The target was the chromosomal replication initiator DnaA from Sphingopyxis.

Target sequence: MTASPLDPRQLARDADAPLAVVRFLFAAAEDDPTLVRLIRGGALDQETVKLRRAIILVSKLHAYASLPQIGRALNRDHSSIQRSLNEAIQMLVEDASFRALCRQIVQTCARFRSAA

Starting antibody Fv, numbered sequentially along each chain: VH: EVQLLESGGGLVQPGGSLRLSCAASGFTVRYVIMSWVRQAPGKGLEWVSAINQEDGNTYYADSVKGRFTISRDNSKNTLYLQMNSLRAEDTAVYYCAKSFPFRPLFRFWGQGTLVTVSS VL: DIVMTQSPDSLAVSLGERATINCKSSQSLLSSKNKRNFLAWYQQKPGQPPKLLIYWADVRKSGVPDRFSGSGSGTDFTLTISSLQAEDVAVYYCQQDYEYPTTFGQGTKVEIK

The predicted pose of the binder on its target:
């Protein structure tokens, strides 16, 4: 019914997923827990699909996460993650708005590394 | 945290010019769709202009085409609206807005800056 | 341009009662490719910038109380406040983001009766 505020650390624990991947998820969702739930759910609209692809790509490239780890963060099996990764690599070459999204996610999360 | 702070409003005569600024923090303006939205006193909301992420394509409401120019300075993380040939009907509070990814959906708004065009 | 028309222009509702605001677009906002209606609702309280409440016609933004809900598809949309609270006194706007120029409805002022 009413969704509790989601917090990246709690979701990472609950999903047994790397915190780095979950932080990319929240960056892509602009900290909106409703959008986090849509991304982790079954929605197939192109906007949500693009967000998932961006999270998968940046998690692979910048967190070196395994396909199963990314799958747990996004509530998906690893074969689904592999297919989306292949699509994301192609989209990175072809779609300027997708490239911008990927860069924004990475920049949003870079603050955590510099603060360490 | 996303913050947007507009400045540059004021009183200007018809036919005059004014440049609005929107200082942004918590995100990179070049990677998102940024917009100006205005509201005349006691009236509703009117979208004015947008600039797309990275490629920098710009879009304008018909009411301002040819007179207003949206731009950004990526080194200052700042959005601008250059307003020329101002008219009384341009009198409004001008809001800077950060859009949702891929769509001109306005998730974050500044507090606005008032532009008054009057003799 | 897509014209957005809200009704009513103003609405007075007793505390705890239902408020209903309608929005009609001059053409369909349903994207067959995206399976989404590109319709949003905003709340604006006096002296404040607008605040996004609902996007894609029926998705409530985080932090927005459950009493707010959006419905409709195509050209006819509704914002419902199931139990009006004092803090809900505001002007409400619908907005299409289907195409440029993105356009707003004229607004609906909600007051306590």
């Amino acid at each position: 019914m009413t969704a509790s505020p989601l917090d990246p650390r709690q979701l990472a624990r609950d999903a047994d997923a790397p915190l780095a991947v979950v932080r990319f998820l929240f960056a892509a969702a602009e900290d909106d827990p409703t959008l986090v739930r849509l991304i982790r759910g079954g929605a197939l609209d192109q906007e949500t699909v693009k967000l998932r692809r961006a999270i998968i790509l940046v998690s692979k490239l910048h967190a070196y996460a395994s396909l199963p780890q990314i799958g747990r963060a996004l509530n998906r099996d690893h074969s689904s993650i592999q297919r989306s990764l292949n699509e994301a690599i192609q989209m990175l070459v072809e779609d300027a708005s997708f490239r911008a999204l990927c860069r924004q996610i990475v920049q949003t999360c870079a603050r955590f590394r510099s603060a360490a | 945290e996303v913050q947007l702070l507009e400045s540059g409003g004021g009183l200007v005569q018809p036919g005059g010019s004014l440049r609005l600024s929107c200082a942004a923090s918590g995100f990179t303006v070049r990677y998102v769709i940024m917009s100006w939205v205005r509201q005349a006193p006691g009236k509703g909301l009117e979208w004015v202009s947008a600039i797309n992420q990275e490629d920098g394509n710009t879009y304008y409401a018909d009411s301002v085409k040819g007179r207003f120019t949206i731009s950004r300075d990526n080194s200052k993380n700042t959005l601008y609206l250059q307003m020329n040939s101002l008219r009384a009907e341009d009198t409004a509070v001008y809001y800077c807005a950060k859009s949702f990814p891929f769509r001109p959906l306005f998730r974050f708004w500044g507090q606005g800056t008032l532009v008054t065009v009057s003799s | 341009d897509i014209v957005m028309t809200q009704s009513p222009d103003s609405l007075a509702v007793s505390l705890g009662e239902r408020a209903t605001i309608n929005c009609k677009s001059s053409q369909s906002l349903l994207s067959s490719k995206n399976k989404r209606n590109f319709l949003a609702w905003y709340q604006q309280k006096p002296g404040q910038p607008p605040k996004l409440l609902i996007y894609w016609a029926d998705v409530r933004k985080s932090g927005v109380p459950d009493r707010f809900s959006g419905s409709g598809s195509g050209t006819d949309f509704t914002l419902t406040i199931s139990s009006l609270q004092a803090e809900d006194v505001a002007v409400y706007y619908c907005q299409q983001d289907y195409e440029y120029p993105t356009t707003f409805g004229q607004g609906t002022k909600v007051e306590i009766k």

All structures and changes in binding described here were computed, not measured.

Trial 1 combined heavy-chain Y31G and V32I. Tyr31 had rested against the target's Ala100, Arg103 and Gln104, while Val32 grazed Gln104. With these mutations, predicted binding came out far weaker than for the starting design, which remained the parent, the best design so far. No reliable pose emerged. Losing the broad tyrosine ring was a plausible cause, though neither mutation was tested alone.

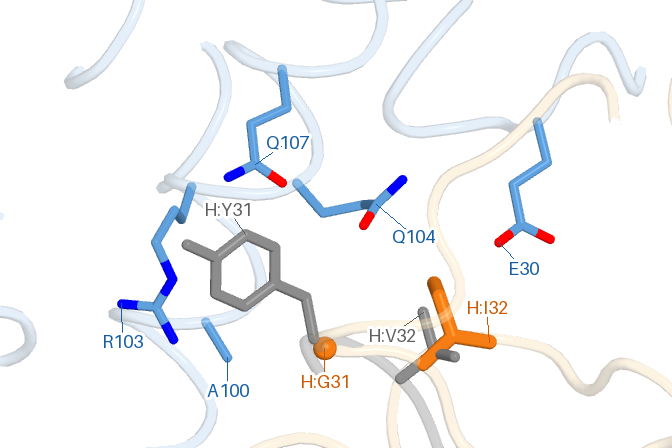
Heavy-chain Y31G and V32I near target Ala100, Arg103 and Gln104, with old side chains gray, new ones orange and target residues blue. These views use one predicted model apiece and draw its polar contacts as dashes; only those that persist from model to model count as bonds in the text.

Trial 2 made light-chain Y55T, at a framework tyrosine that had hydrogen-bonded to target Asp32. In the model, this variant greatly underperformed the parent and could not be placed with confidence. Threonine kept a hydroxyl but presumably lacked the ring's bulk and reach.

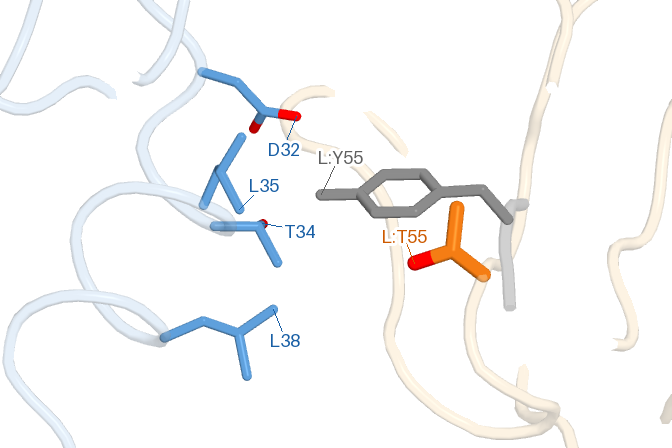
Light-chain Y55T beside target Asp32, Thr34, Leu35 and Leu38.

Trial 3 introduced heavy-chain F102P in CDR-H3, where phenylalanine had lain against target Glu47, Lys50, Ser97 and Leu101. The mutation was expected to lower affinity sharply, and gave no dependable complex. Proline probably left that space unfilled and may also have distorted the loop.

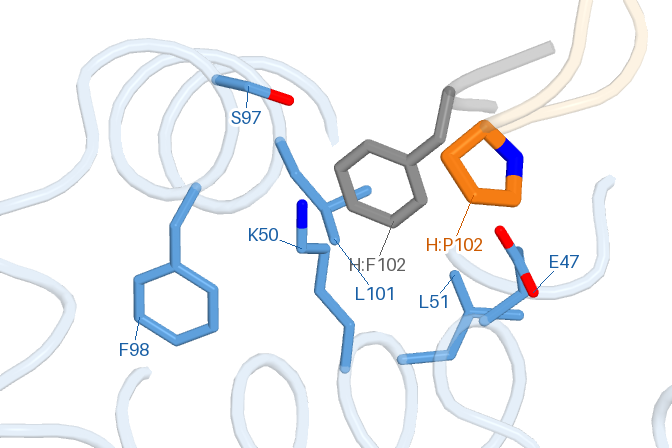
Heavy-chain F102P among target Glu47, Lys50, Ser97 and Leu101.

Trial 4 tested light-chain S62G in CDR-L2. Serine had touched target Asp32 and Pro33, with a backbone hydrogen bond to Asp32. The predicted effect was favorable, and the variant became the parent. Glycine kept only the backbone bond, so the contacts did not explain the gain. Its greater conformational freedom may have let the loop settle more comfortably.

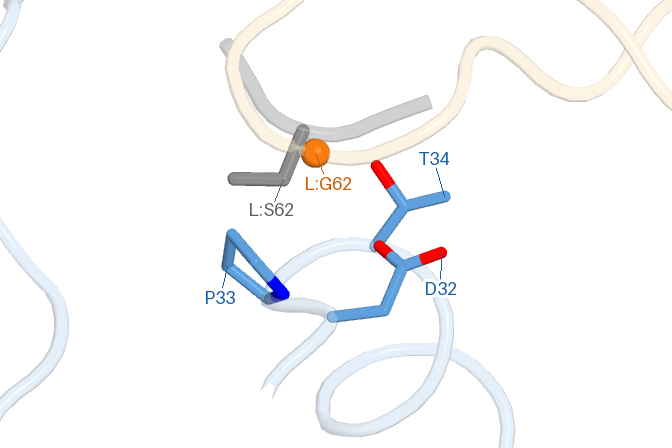
Light-chain S62G next to target Asp32, Pro33 and Thr34.

Trial 5 paired heavy-chain Q53R with light-chain Y55L. Gln53, in CDR-H2, had leaned on target Ser97 and Ala100, and Tyr55 had bonded to target Asp32. If both were made, the model suggested, binding would be badly compromised, so the parent stayed. No trustworthy pose was found. Arginine may have been too long, or leucine a poor substitute for a flat ring.

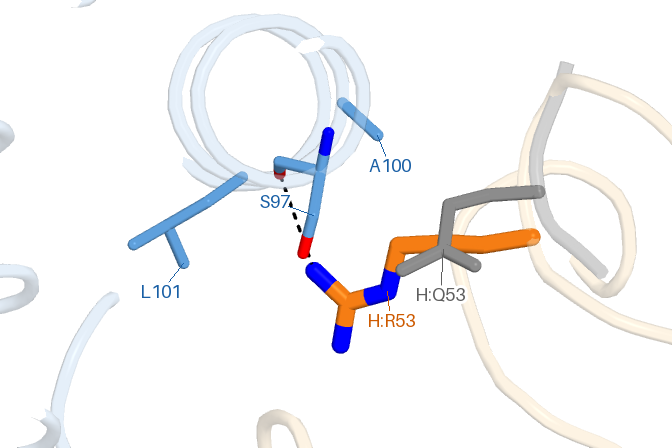
Heavy-chain Q53R facing target Ser97, Ala100 and Leu101.

Trial 6 brought together heavy-chain F108L in CDR-H3 and light-chain V59R in CDR-L2. Phe108 had only brushed target Glu30, and Val59 had skimmed target Thr34 and Leu38. By the model's reckoning, the variant was a weaker binder than the parent. Leu108 held no steady contact, while Arg59 met target Thr34 and light-chain Trp56 reached target Leu38. Those additions apparently failed to offset a cost elsewhere, perhaps the loss of Phe108's support for its loop.

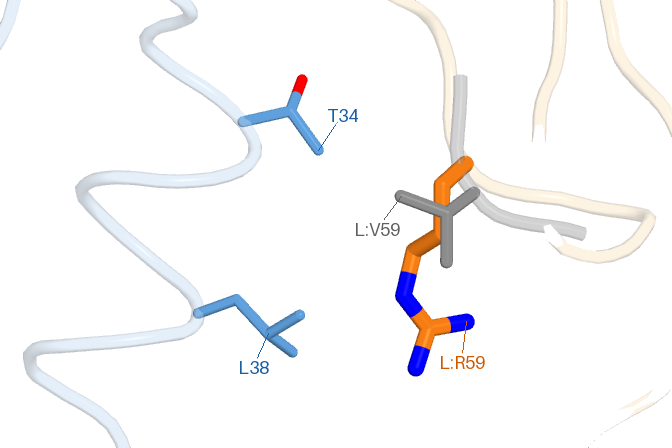
Light-chain V59R alongside target Thr34 and Leu38.

Trial 7 made heavy-chain Q53P and light-chain Y55F, replacing the glutamine against target Ser97 and Ala100 and the tyrosine bonded to target Asp32. With this pair, computed binding came out stronger, and both were carried forward. Pro53 kept the same neighbors, while Phe55 traded the hydrogen bond for contact with target Leu35. Light-chain Asn34 gained a hydrogen bond to target Glu47, though heavy-chain Arg30 came near the like-charged target Arg103. Neither mutation could be credited alone, but the threonine, leucine and phenylalanine variants together suggested that the ring at light-chain position 55 mattered more than the hydroxyl.

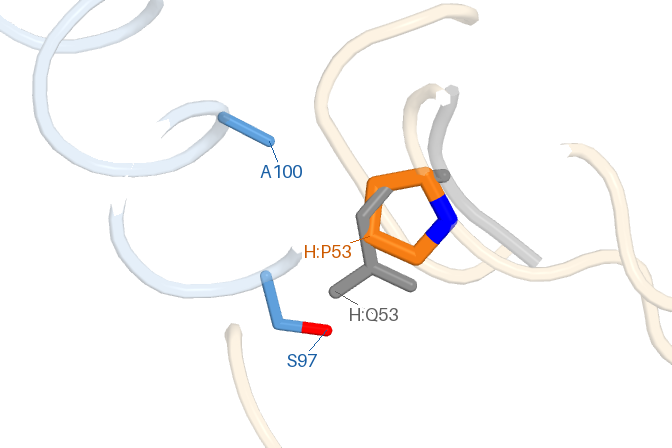
Heavy-chain Q53P beside target Ser97 and Ala100.

Trial 8 combined heavy-chain D55S in CDR-H2 with light-chain G62R. Asp55 had grazed target Ala96, and Gly62 had made its backbone bond to target Asp32. This design was predicted to fall far short of the parent, and its pose was uncertain. Despite the acidic target residues nearby, arginine may have crowded a spot suited to glycine, although D55S could also have contributed.

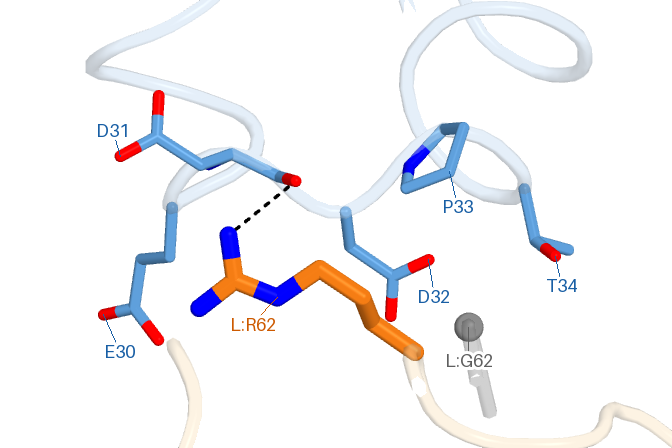
Light-chain G62R near target Glu30, Asp31, Asp32 and Pro33.

Trial 9 introduced heavy-chain V32T in CDR-H1 and F100W in CDR-H3. Val32 had scarcely reached target Gln104, and Phe100 had sat against target Leu35. The mutations were expected to raise affinity, and both entered the parent. Thr32 now hydrogen-bonded to Gln104, while Trp100 spanned target Leu35, Glu47 and Leu51 and hydrogen-bonded to Glu47. Either may have helped: threonine added a hydroxyl at about valine's size, and tryptophan offered a wider ring system with an NH donor.

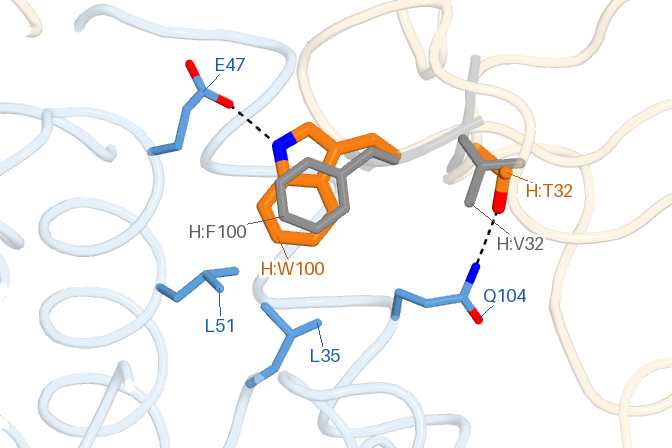
Heavy-chain F100W and V32T with target Leu35, Glu47, Leu51 and Gln104.

Trial 10 tested light-chain N34T in CDR-L1. Asparagine had lain against target Gln46 and hydrogen-bonded to its backbone. The computed effect was strongly unfavorable. Threonine still touched Gln46 but lost the bond, and heavy-chain Trp100 lost its bond to target Glu47. The shorter, branched side chain probably could not replace the amide in this polar network.

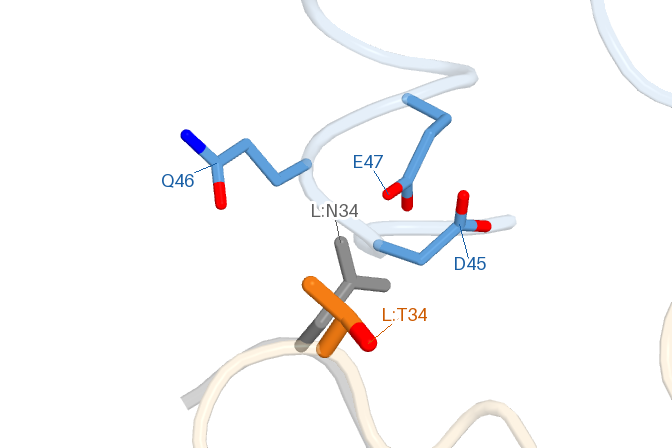
Light-chain N34T next to target Asp45, Gln46 and Glu47.

Trial 11 made two reversions, heavy-chain W100F and light-chain G62S. Trp100 had covered target Leu35, Glu47 and Leu51, and Gly62 had bonded to target Asp32. If both were made, binding would probably be severely compromised, according to the model. Phe100 retained only Leu35, giving up the Glu47 hydrogen bond, while Ser62 bonded to Asp32 and touched target Pro33. Other contacts came and went, including a salt bridge gained between heavy-chain Arg103 and target Glu47. The result fitted the earlier gains with tryptophan and glycine, which stayed in the parent, without separating their contributions.

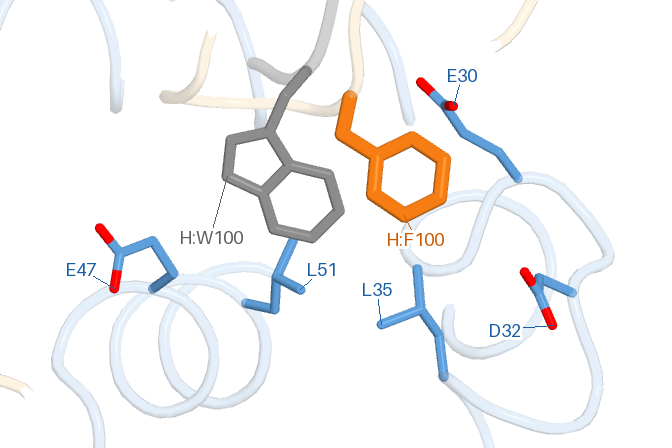
Heavy-chain W100F among target Leu35, Glu47 and Leu51.

Trial 12 paired heavy-chain G26I in CDR-H1 with light-chain W56S in CDR-L2. Gly26 had brushed target Arg111, and Trp56 had rested on target Glu47. The model rated the variant a much weaker binder than the parent. Ile26 gained a backbone hydrogen bond to Arg111, but Ser56 made no lasting contact. Heavy-chain Trp100 lost its hydrogen bond to Glu47, light-chain Phe38 lost its contact there, and heavy-chain Thr28 lost its backbone bond to target Gln104. Trp56 may have braced the residues around Glu47, though G26I could have disturbed its own loop.

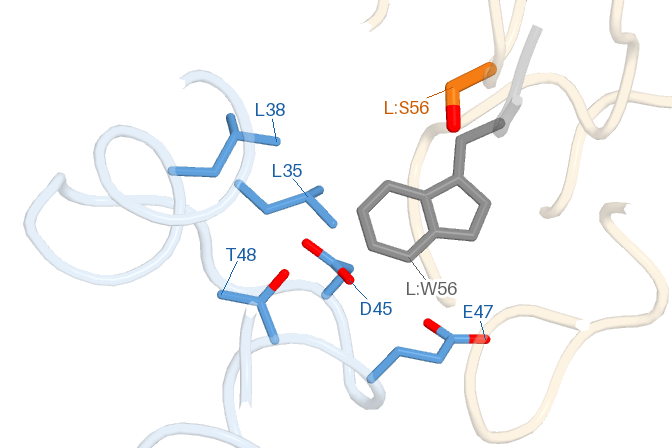
Light-chain W56S near target Leu38, Asp45, Glu47 and Thr48.

Trial 13 made heavy-chain P53H, where proline by then touched only target Ala100. With histidine, predicted binding came out stronger, and this variant became the parent. His53 covered target Ala96, Ser97 and Ala100, suggesting that its flat ring suited the face of that helix. Heavy-chain Arg103 formed a salt bridge with target Glu47, and light-chain Asn34 shifted from target Gln46 to Glu47, bonding to its backbone. Some packing by heavy-chain Glu54 and light-chain Phe38 was lost.

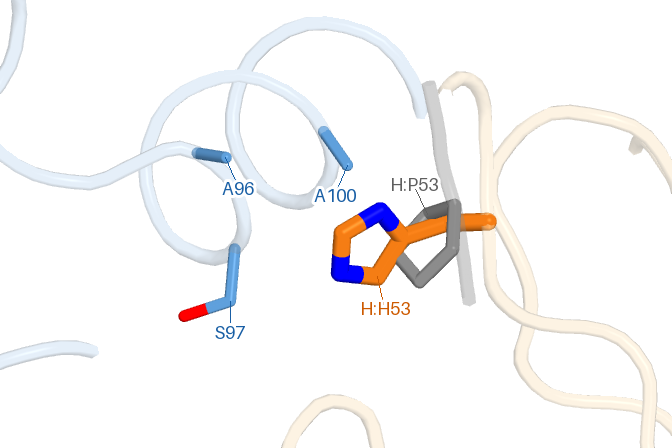
Heavy-chain P53H facing target Ala96, Ser97 and Ala100.

Trial 14 combined heavy-chain F27Q in CDR-H1 with light-chain W56S. Phe27 had lightly touched target Gln104 and Arg111, and Trp56 now only skimmed target Leu38, Asp45, Glu47 and Thr48. The pair was expected to lower affinity greatly and yielded no reliable pose. Such faint contacts did not explain the drop; either ring may instead have supported the antibody's own loops.

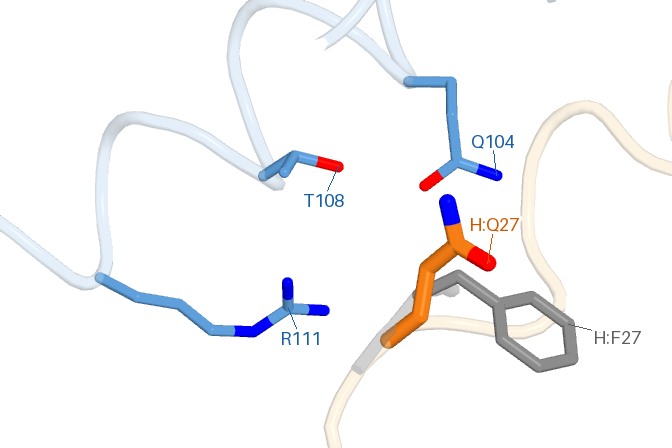
Heavy-chain F27Q, laid onto the parent's pose, near target Gln104, Thr108 and Arg111.

The best design came from trial 13 and carried heavy-chain V32T, Q53H and F100W with light-chain Y55F and S62G. It was predicted to bind far better than the starting design, through a confidently modelled interface.

Final sequence: VH: EVQLLESGGGLVQPGGSLRLSCAASGFTVRYTIMSWVRQAPGKGLEWVSAINHEDGNTYYADSVKGRFTISRDNSKNTLYLQMNSLRAEDTAVYYCAKSWPFRPLFRFWGQGTLVTVSS VL: DIVMTQSPDSLAVSLGERATINCKSSQSLLSSKNKRNFLAWYQQKPGQPPKLLIFWADVRKGGVPDRFSGSGSGTDFTLTISSLQAEDVAVYYCQQDYEYPTTFGQGTKVEIK

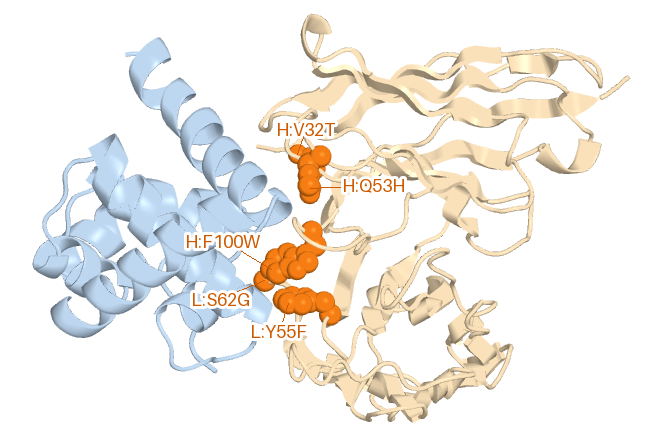
The whole final complex, with the target pale blue, the binder pale orange and side chains that differ from the start as orange spheres.

Overall, the predictions favored an aromatic center: heavy-chain Trp100 and Phe102 around target Glu47 and Leu51, and light-chain Phe55 against target Leu35. Along the target helix running through Ala96 and Gln107, they favored rings at heavy-chain positions 31 and 53, and probably a small hydroxyl side chain at 32. In the light chain, they preferred an amide at 34 and glycine at 62. Complementary charges completed the modelled interface, although none was tested by mutation: heavy-chain Lys98, Arg103 and Arg107 and light-chain Arg36 met the target's acidic residues, and heavy-chain Glu54 met target Arg103. The changes to avoid were shortening light-chain Asn34, enlarging light-chain Gly62 and, most consistently, replacing aromatic residues with nonaromatic ones, even where their rings hardly reached the target.